# Varying an antibody Fv against a bdelloid C2 domain

A phenylalanine, set in a loop of leucines and glycines, distinguished an otherwise aspartate-rich site on a C2 domain-containing protein from Bdelloidea. The binder was an antibody Fv directed at this site. All structures and binding outcomes here were computed, and none came from an assay.

Target sequence: MAGQLSITIVEAKALDDDDVFGGSNDAYVEVYIDDDYKQRTATISNSNNPQWNETFQFRVEPNQNHIHIKIYDDDGAAGRDAVGSAKIDLKPVKATGHFENWVKLPKLFGLGSHGQVYVCMSFQG

Starting Fv: VH: QITLKESGPTLVKPTQTLTLTCTFSGFSRSIYHLIISWIRQPPGKALEWLALIIMGGDKANNPSLKSRLTVTKDTSKNQVVLTMTNMDPVDTATYYCARLSIEAAFDYWGQGTLVTVSS VL: DIQMTQSPSSLSTSVGDRVTITCRASQGIDNKLAWYQQKPGKAPKLLIYEASTLYSGVASRFSGSGSGTDFTFTISSLQPEDVATYFCQQGKTIPLTFGQGTKLEIK

Here is the predicted structure of the unmutated complex.
Amino acid sequence: MAGQLSITIVEAKALDDDDVFGGSNDAYVEVYIDDDYKQRTATISNSNNPQWNETFQFRVEPNQNHIHIKIYDDDGAAGRDAVGSAKIDLKPVKATGHFENWVKLPKLFGLGSHGQVYVCMSFQG
Amino acid sequence: QITLKESGPTLVKPTQTLTLTCTFSGFSRSIYHLIISWIRQPPGKALEWLALIIMGGDKANNPSLKSRLTVTKDTSKNQVVLTMTNMDPVDTATYYCARLSIEAAFDYWGQGTLVTVSS
Amino acid sequence: DIQMTQSPSSLSTSVGDRVTITCRASQGIDNKLAWYQQKPGKAPKLLIYEASTLYSGVASRFSGSGSGTDFTFTISSLQPEDVATYFCQQGKTIPLTFGQGTKLEIK
Repeated sequence: MAGQLSITIVEAKALDDDDVFGGSNDAYVEVYIDDDYKQRTATISNSNNPQWNETFQFRVEPNQNHIHIKIYDDDGAAGRDAVGSAKIDLKPVKATGHFENWVKLPKLFGLGSHGQVYVCMSFQG
Repeated sequence: QITLKESGPTLVKPTQTLTLTCTFSGFSRSIYHLIISWIRQPPGKALEWLALIIMGGDKANNPSLKSRLTVTKDTSKNQVVLTMTNMDPVDTATYYCARLSIEAAFDYWGQGTLVTVSS
Repeated sequence: DIQMTQSPSSLSTSVGDRVTITCRASQGIDNKLAWYQQKPGKAPKLLIYEASTLYSGVASRFSGSGSGTDFTFTISSLQPEDVATYFCQQGKTIPLTFGQGTKLEIK
């Protein structure tokens, strides 16, 4: 089903209350369906619970069933460090029109801290 | 400018302990999520992953070598240290430190240092 | 451990030719596959990550495809500066493992 997807990247936090998400990093979120068209949030400095509340629009083709999010620590001119990533299945939001939940960011090889991003999506076919 | 540089001895005798230091710079002010890995390459052979350390805490060693390997860090000096015990001539290789990205690829490499194990 | 097998082990071809190198994983690795170029006496250089994503600053004649166990690396038109050894690396599980390499030469 082709249509228009709206995705809001609300906030991120650690999965457990004891964990430190991001440390003292300057986090932003990169969002894309296709590697050729990526959008990103503004960078939020020095936060363990960044709150972006930014909305992005994507045209979704019938064969596109995933949207990717990647959280980076913004190094400015020196580059960037990846904090975490997730691949979100679009089939639920295509079926119901809405999705709103925490999305887990898996640990790389079961190592490090992991977190989650609160995501709101709507789909209009 | 992101850089990594390996330092340490270039010649060790069999049974000795090798200590190599990776000094890195140019990453973000917070290095909490930075993942540094040690990788070696015997002359003319494939690369072999040795170990990794996340500057925020966790580490892992190649199971085939884990009793011989210790990886540690000094965040105040931007350094990661590899210690490898009981060196043998088969451990002769170029040793690299490299940054592992969240996509599980090595996007920044040091120049490498050749370590020869010989009597 | 996941073993990575490359084919061919060496290749000699002409400037302008299309070059294809394959890499096979002993078990599924999804898209967690990277390709590197290494010249004699130098550290490897990342070309492609996540099977098909071109690393920043890498020439567009390089490309990759595949998922699961079978992966392909392509140089669309070989240039003189592309003489090197190319190898794949899986990033799905530790220990991280590398292919044995493909030595590319010009006739």

Binder residues carry the prefix H: (heavy chain) or L: (light chain), and target residues carry none. Numbering is sequential along each chain. Each mutant was made from, and compared with, the incumbent, the best design up to that point.

## 1. H:E103W

H:E103W, in CDR-H3, was predicted to be neutral. The glutamate had formed a salt bridge with K70 and a hydrogen bond with Y72, whereas tryptophan lay against Y72 and A82. L:T53 also lost its hydrogen bond to D35. New nonpolar contact may have offset the polar losses, and the starting design remained the incumbent.

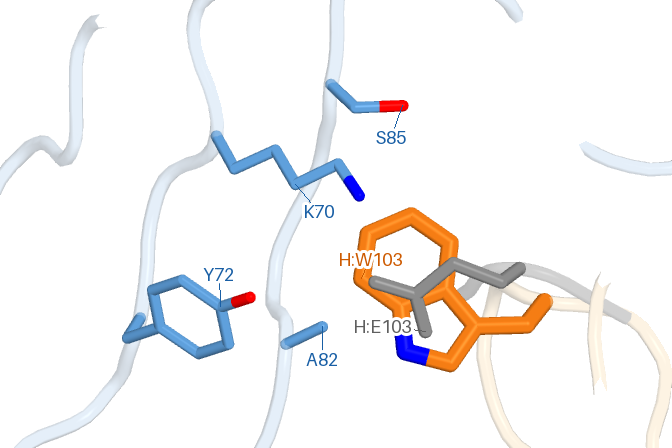
H:E103W, with the old side chain in gray, the new one in orange, and target residues K70, Y72, A82 and S85 in blue. Dashes in these pictures mark polar contacts in a single prediction; the description keeps to bonds found in a majority of the models.

## 2. H:D58H and L:I94F

Together, H:D58H and L:I94F were predicted to be deleterious. H:D58 in CDR-H2 had touched L111 and hydrogen-bonded to the G112 backbone, while L:I94 in CDR-L3 had rested against F109. The mutant could not be placed reliably on the target, so the cause remained unresolved.

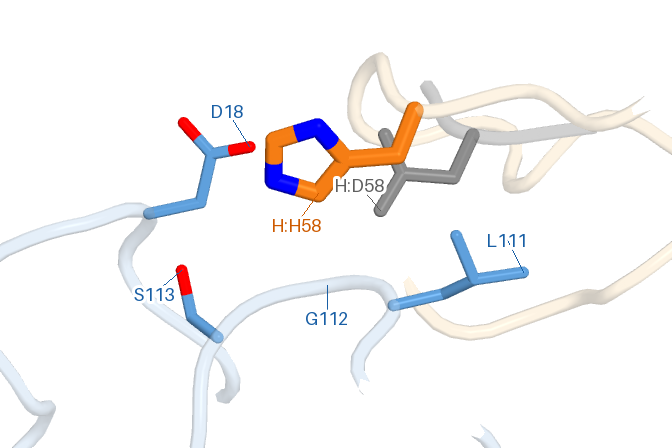
H:D58H with target residues D18, L111, G112 and S113.

## 3. H:F27Y and H:S30Y

The CDR-H1 pair H:F27Y and H:S30Y was predicted to be neutral. Both original residues had only grazed the target. H:Y27 now hydrogen-bonded to D81 and H:Y30 leaned on S24 and N25, while H:E103 lost its bond to Y72. The added contact brought no net gain.

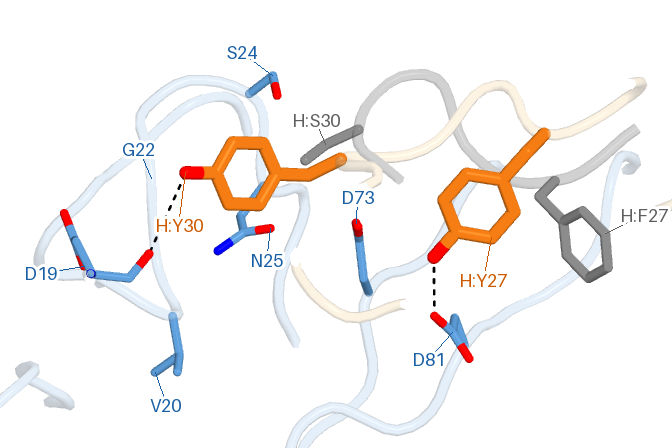
H:F27Y and H:S30Y among target residues including S24, N25, D73 and D81.

## 4. H:I54F

H:I54F, in CDR-H2, was predicted to be beneficial and was carried forward. Isoleucine had contacted L111, and the larger ring reached G112 as well. Elsewhere, H:L52 met F109, H:L100 met L108 and H:I102 met V83. This broader hydrophobic fit probably outweighed the loss of polar links from H:E103 to Y72, L:E50 to K70 and L:T53 to D35.

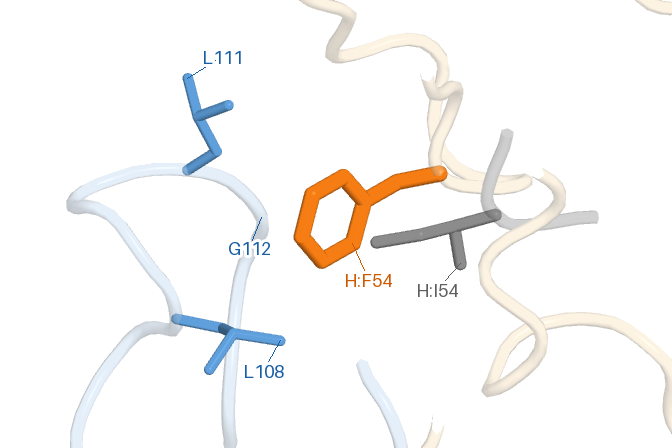
H:I54F with target residues L108, L111 and G112.

## 5. H:L52H and H:G56S

For H:L52H with H:G56S, both in CDR-H2, the prediction was neutral. Histidine sat against F109 as leucine had, serine stayed at the fringe near D18 and G112, and H:F54 gained contact with L108. The interface changed little, and neither mutation was kept.

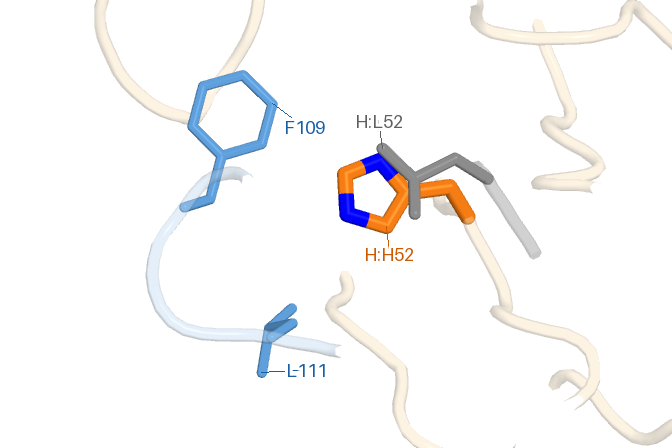
H:L52H with target residues F109 and L111.

## 6. H:S30N and H:H33L

Combining H:S30N and H:H33L in CDR-H1 was predicted to be strongly beneficial, and this mutant became the incumbent. Where serine had scarcely reached the target, asparagine hydrogen-bonded to N25 and the V20 backbone and lay against G23. An amide can both donate and accept hydrogen bonds, which plausibly suited this loop.

Leucine kept the histidine's contacts with D73 and V83, gave up its hydrogen bond to D81, and added a nonpolar contact with V20. H:Y32 also settled against D18. The gain came although H:L100 left L108 and H:D107 approached the like-charged D81. This comparison alone could not divide the credit between the mutations.

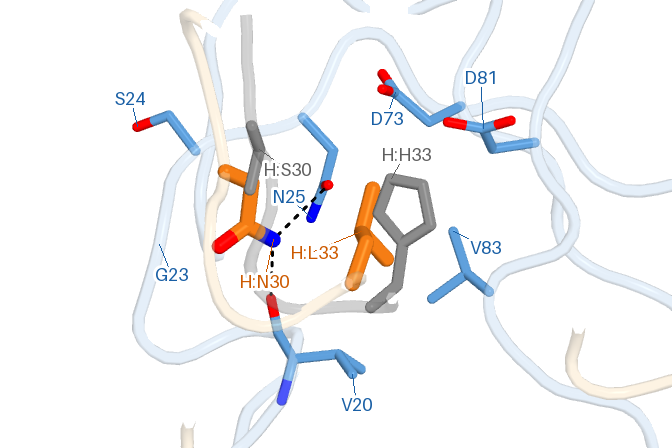
H:S30N and H:H33L among target residues including V20, G23, N25, D73 and V83.

## 7. H:R29H and H:D58F

H:R29H with H:D58F was predicted to be strongly deleterious. H:R29 in CDR-H1 had formed salt bridges with D26 and D75, and H:D58 had bonded to the G112 backbone. A mostly uncharged histidine and a nonpolar phenylalanine were unlikely to fill these roles, but no dependable model of the complex emerged to show which mattered.

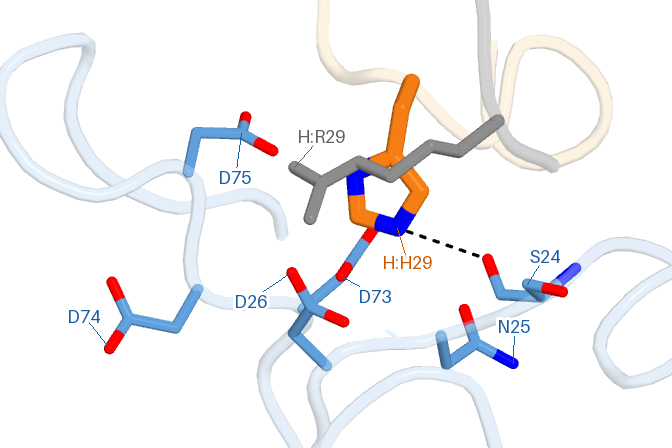
H:R29H among target residues including D26, D73, D74 and D75.

## 8. H:N30H

On its own, H:N30H was predicted to be strongly deleterious. Histidine made no lasting contact, forfeiting the bonds to V20 and N25. Its neighbours suffered too: H:Y32 left D18, and H:L33 left V20 and D73. The asparagine had apparently helped to seat this whole stretch of CDR-H1.

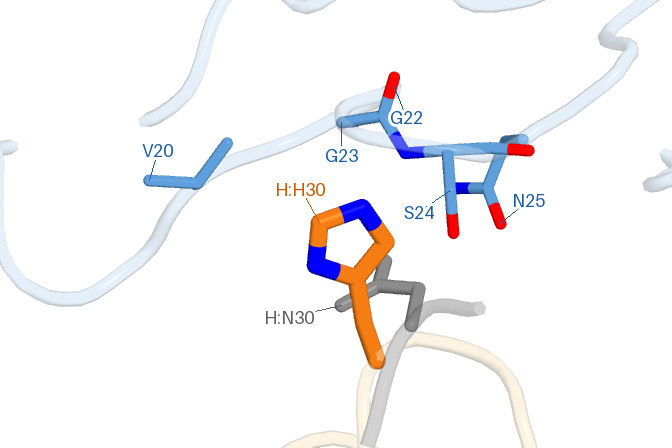
H:N30H with target residues V20, G22, G23, S24 and N25.

## 9. L:K92R

L:K92R, in CDR-L3, was predicted to be neutral. Lysine and arginine alike only brushed F109, so the exchange preserved the charge at a peripheral position.

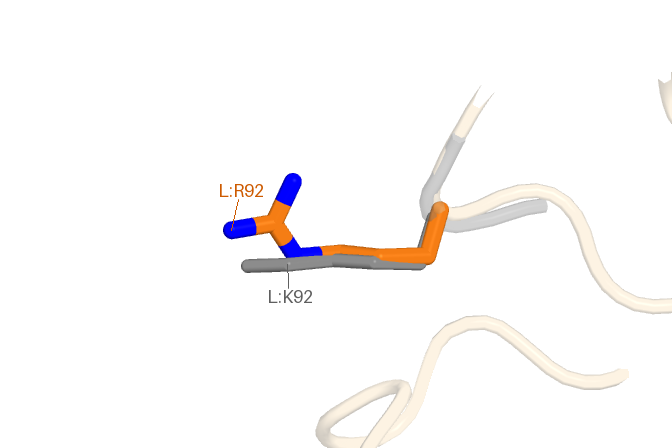
L:K92R, with no target residue near enough to be drawn.

## 10. H:N30G and H:G56Y

The prediction for H:N30G with H:G56Y was strongly deleterious. Glycine lost the asparagine's hydrogen bonds, and contacts lapsed between H:Y32 and D18, H:L33 and D73, and H:D58 and L111. H:Y56 reached G112 and bonded to the S113 backbone. The resemblance to H:N30H pointed to position H:30, although the tyrosine could have contributed.

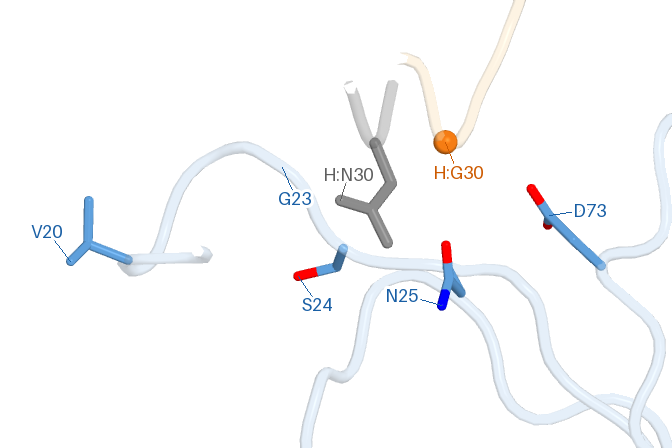
H:N30G with target residues V20, G23, S24, N25 and D73.

## 11. H:Y32M and L:K92V

H:Y32M and L:K92V were jointly predicted to be neutral. Methionine retained the tyrosine's contact with D18 but not with D19, and valine, like lysine, merely skimmed F109. An aromatic ring thus seemed dispensable at H:32 in this setting. The incumbent stood.

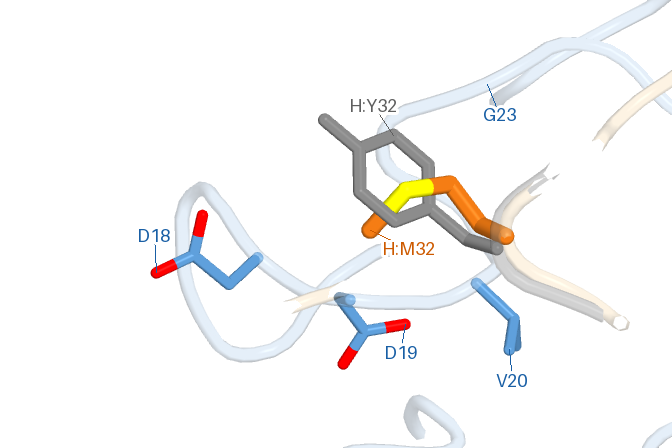
H:Y32M with target residues D18, D19, V20 and G23.

## 12. H:S101K

H:S101K, in CDR-H3, was predicted to be beneficial and gave a new incumbent. Serine had made only glancing contact with L108, whereas lysine formed a salt bridge with D81. H:R29 also gained a hydrogen bond to the D73 backbone. Extra positive charge probably complemented this acidic surface.

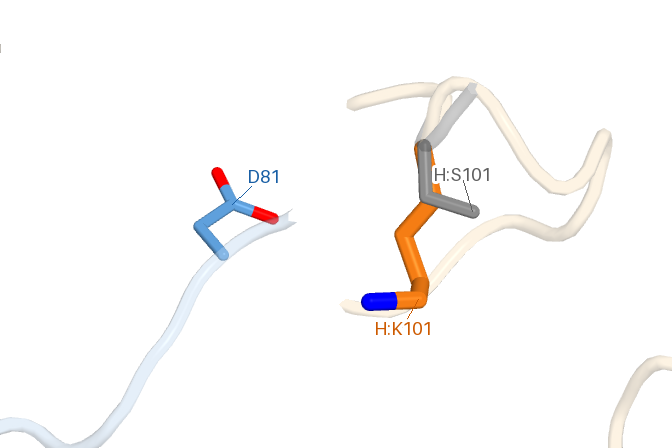
H:S101K with target residue D81.

## 13. H:L33Y

H:L33Y was predicted to be deleterious. Tyrosine kept the leucine's partners, reached D81 and hydrogen-bonded to D73. However, H:R29 lost its salt bridge and backbone bond to D73, and H:S28 lost its bond to D75. The bulkier residue appeared to gain contacts at its neighbours' expense.

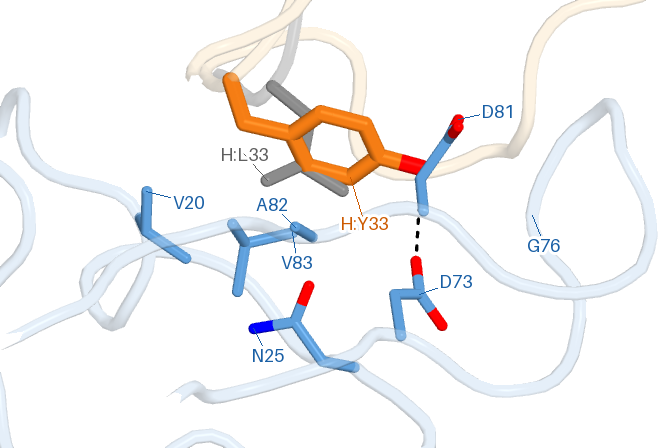
H:L33Y among target residues including V20, D73, D81 and V83.

## 14. H:N30S

The reversion H:N30S was predicted to be deleterious. Serine bonded to the D19 backbone and touched V20 and G22, but did not reproduce the amide's bonds to V20 and N25. H:R29 came to rest against D73 yet lost its bonds to the D73 and A78 backbones, and H:Y32 left G22. Because H:L33 remained, this mutant isolated a predicted contribution from the asparagine itself.

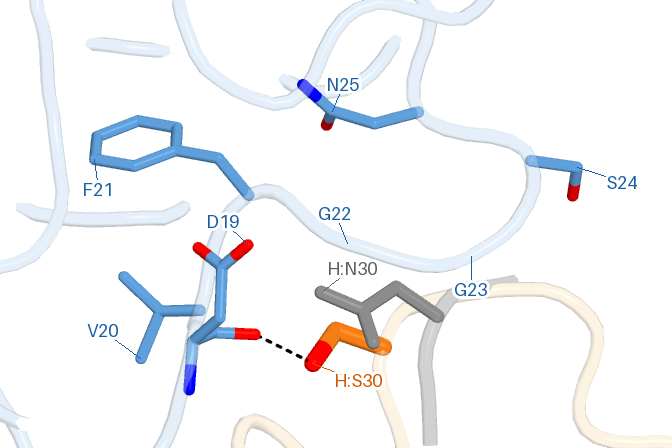
H:N30S among target residues including D19, V20, G22 and N25.

## 15. H:R99K

In CDR-H3, H:R99K was predicted to be neutral and was not retained. Lysine preserved the arginine's salt bridge with D81. H:K101 lost its own bridge to D81 while H:R29 gained one to D75, suggesting that local charge mattered more than the exact pairing.

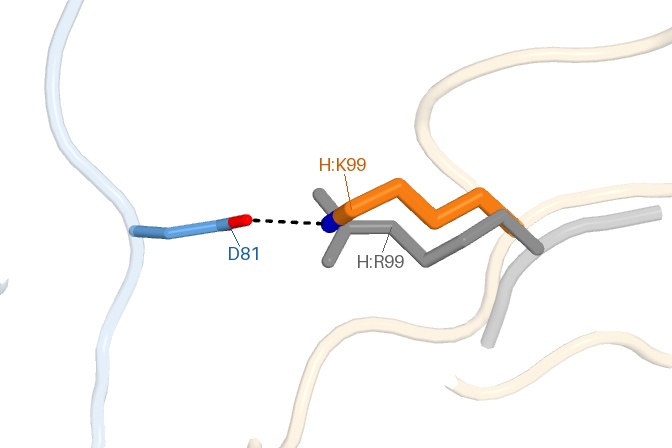
H:R99K with target residue D81.

## 16. H:Y32S and L:I94L

Pairing H:Y32S with L:I94L was predicted to be deleterious. Tyrosine had covered D18, D19, V20 and G22, whereas serine found no stable partner. H:S28 lost its bond to D75, and H:R29 traded backbone bonds to D73 and A78 for a salt bridge with D75. Since L:L94 still met F109, the smaller side chain at H:32 was the likelier cause, though it was not tested alone.

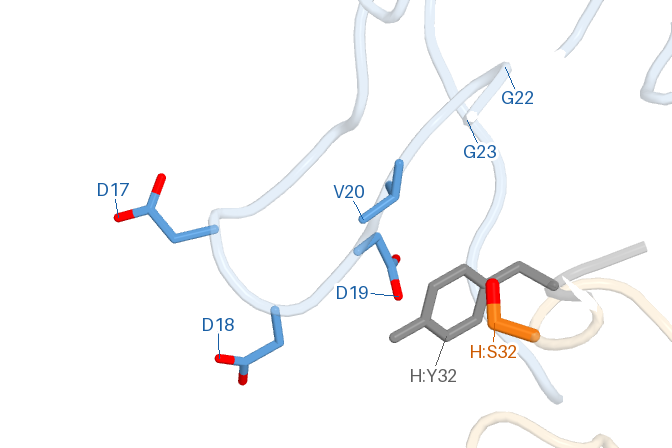
H:Y32S among target residues including D18, D19, V20 and G22.

## 17. H:R29F and H:Y32F

H:R29F with H:Y32F was predicted to be deleterious. Arginine had formed salt bridges with D73 and D81 and bonded to the backbones of D73, A78 and G79, but H:F29 held no persistent contact. The links from H:S28 to D75 and H:K101 to D81 also disappeared. H:F32 kept the tyrosine's partners except V20, so suspicion fell mainly on the loss of arginine.

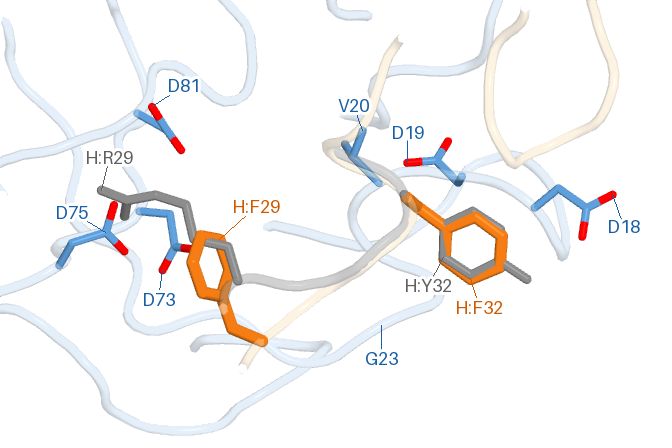
H:R29F and H:Y32F among target residues including D18, D19, D73, D75 and D81.

## The best design and what the target favored

The best design carried H:S30N, H:H33L, H:I54F and H:S101K. It was predicted to bind far better than the starting Fv, and its interface was modelled with confidence.

Final Fv: VH: QITLKESGPTLVKPTQTLTLTCTFSGFSRNIYLLIISWIRQPPGKALEWLALIFMGGDKANNPSLKSRLTVTKDTSKNQVVLTMTNMDPVDTATYYCARLKIEAAFDYWGQGTLVTVSS VL: DIQMTQSPSSLSTSVGDRVTITCRASQGIDNKLAWYQQKPGKAPKLLIYEASTLYSGVASRFSGSGSGTDFTFTISSLQPEDVATYFCQQGKTIPLTFGQGTKLEIK

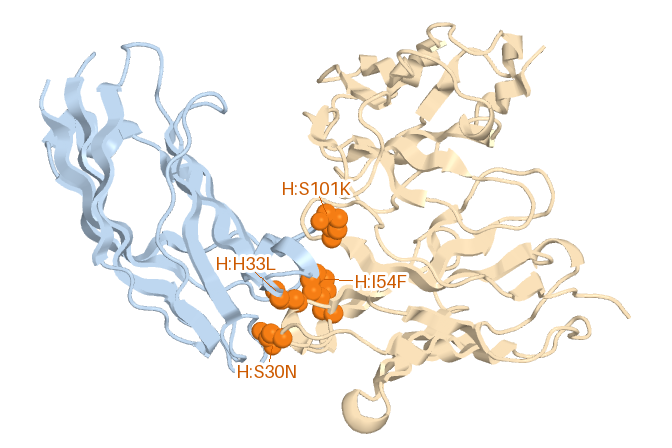
The whole final complex, with the target in pale blue, the binder in pale orange, and side chains that differ from the start as orange spheres.

The predictions favored a closely fitted CDR-H1: asparagine at H:30 to link V20 and N25, leucine at H:33 against V20 and V83, and a sizeable residue such as tyrosine or methionine at H:32. Around D73, D75 and D81, they favored positive charge from H:R29, H:K101 and either arginine or lysine at H:99. The F109 loop was best matched by nonpolar side chains, notably H:F54 alongside H:L52, L:I94 and L:L96, with H:D58 bonding to its backbone. Positions H:103 and L:92 tolerated the changes tried.

The predictions argued against replacing H:N30 or enlarging H:L33 to tyrosine. Less certainly, because the evidence came from paired mutations, they also argued against removing H:R29, shrinking H:Y32 or putting a ring at H:58. New contacts were generally not favored when they came at the cost of those already made by CDR-H1.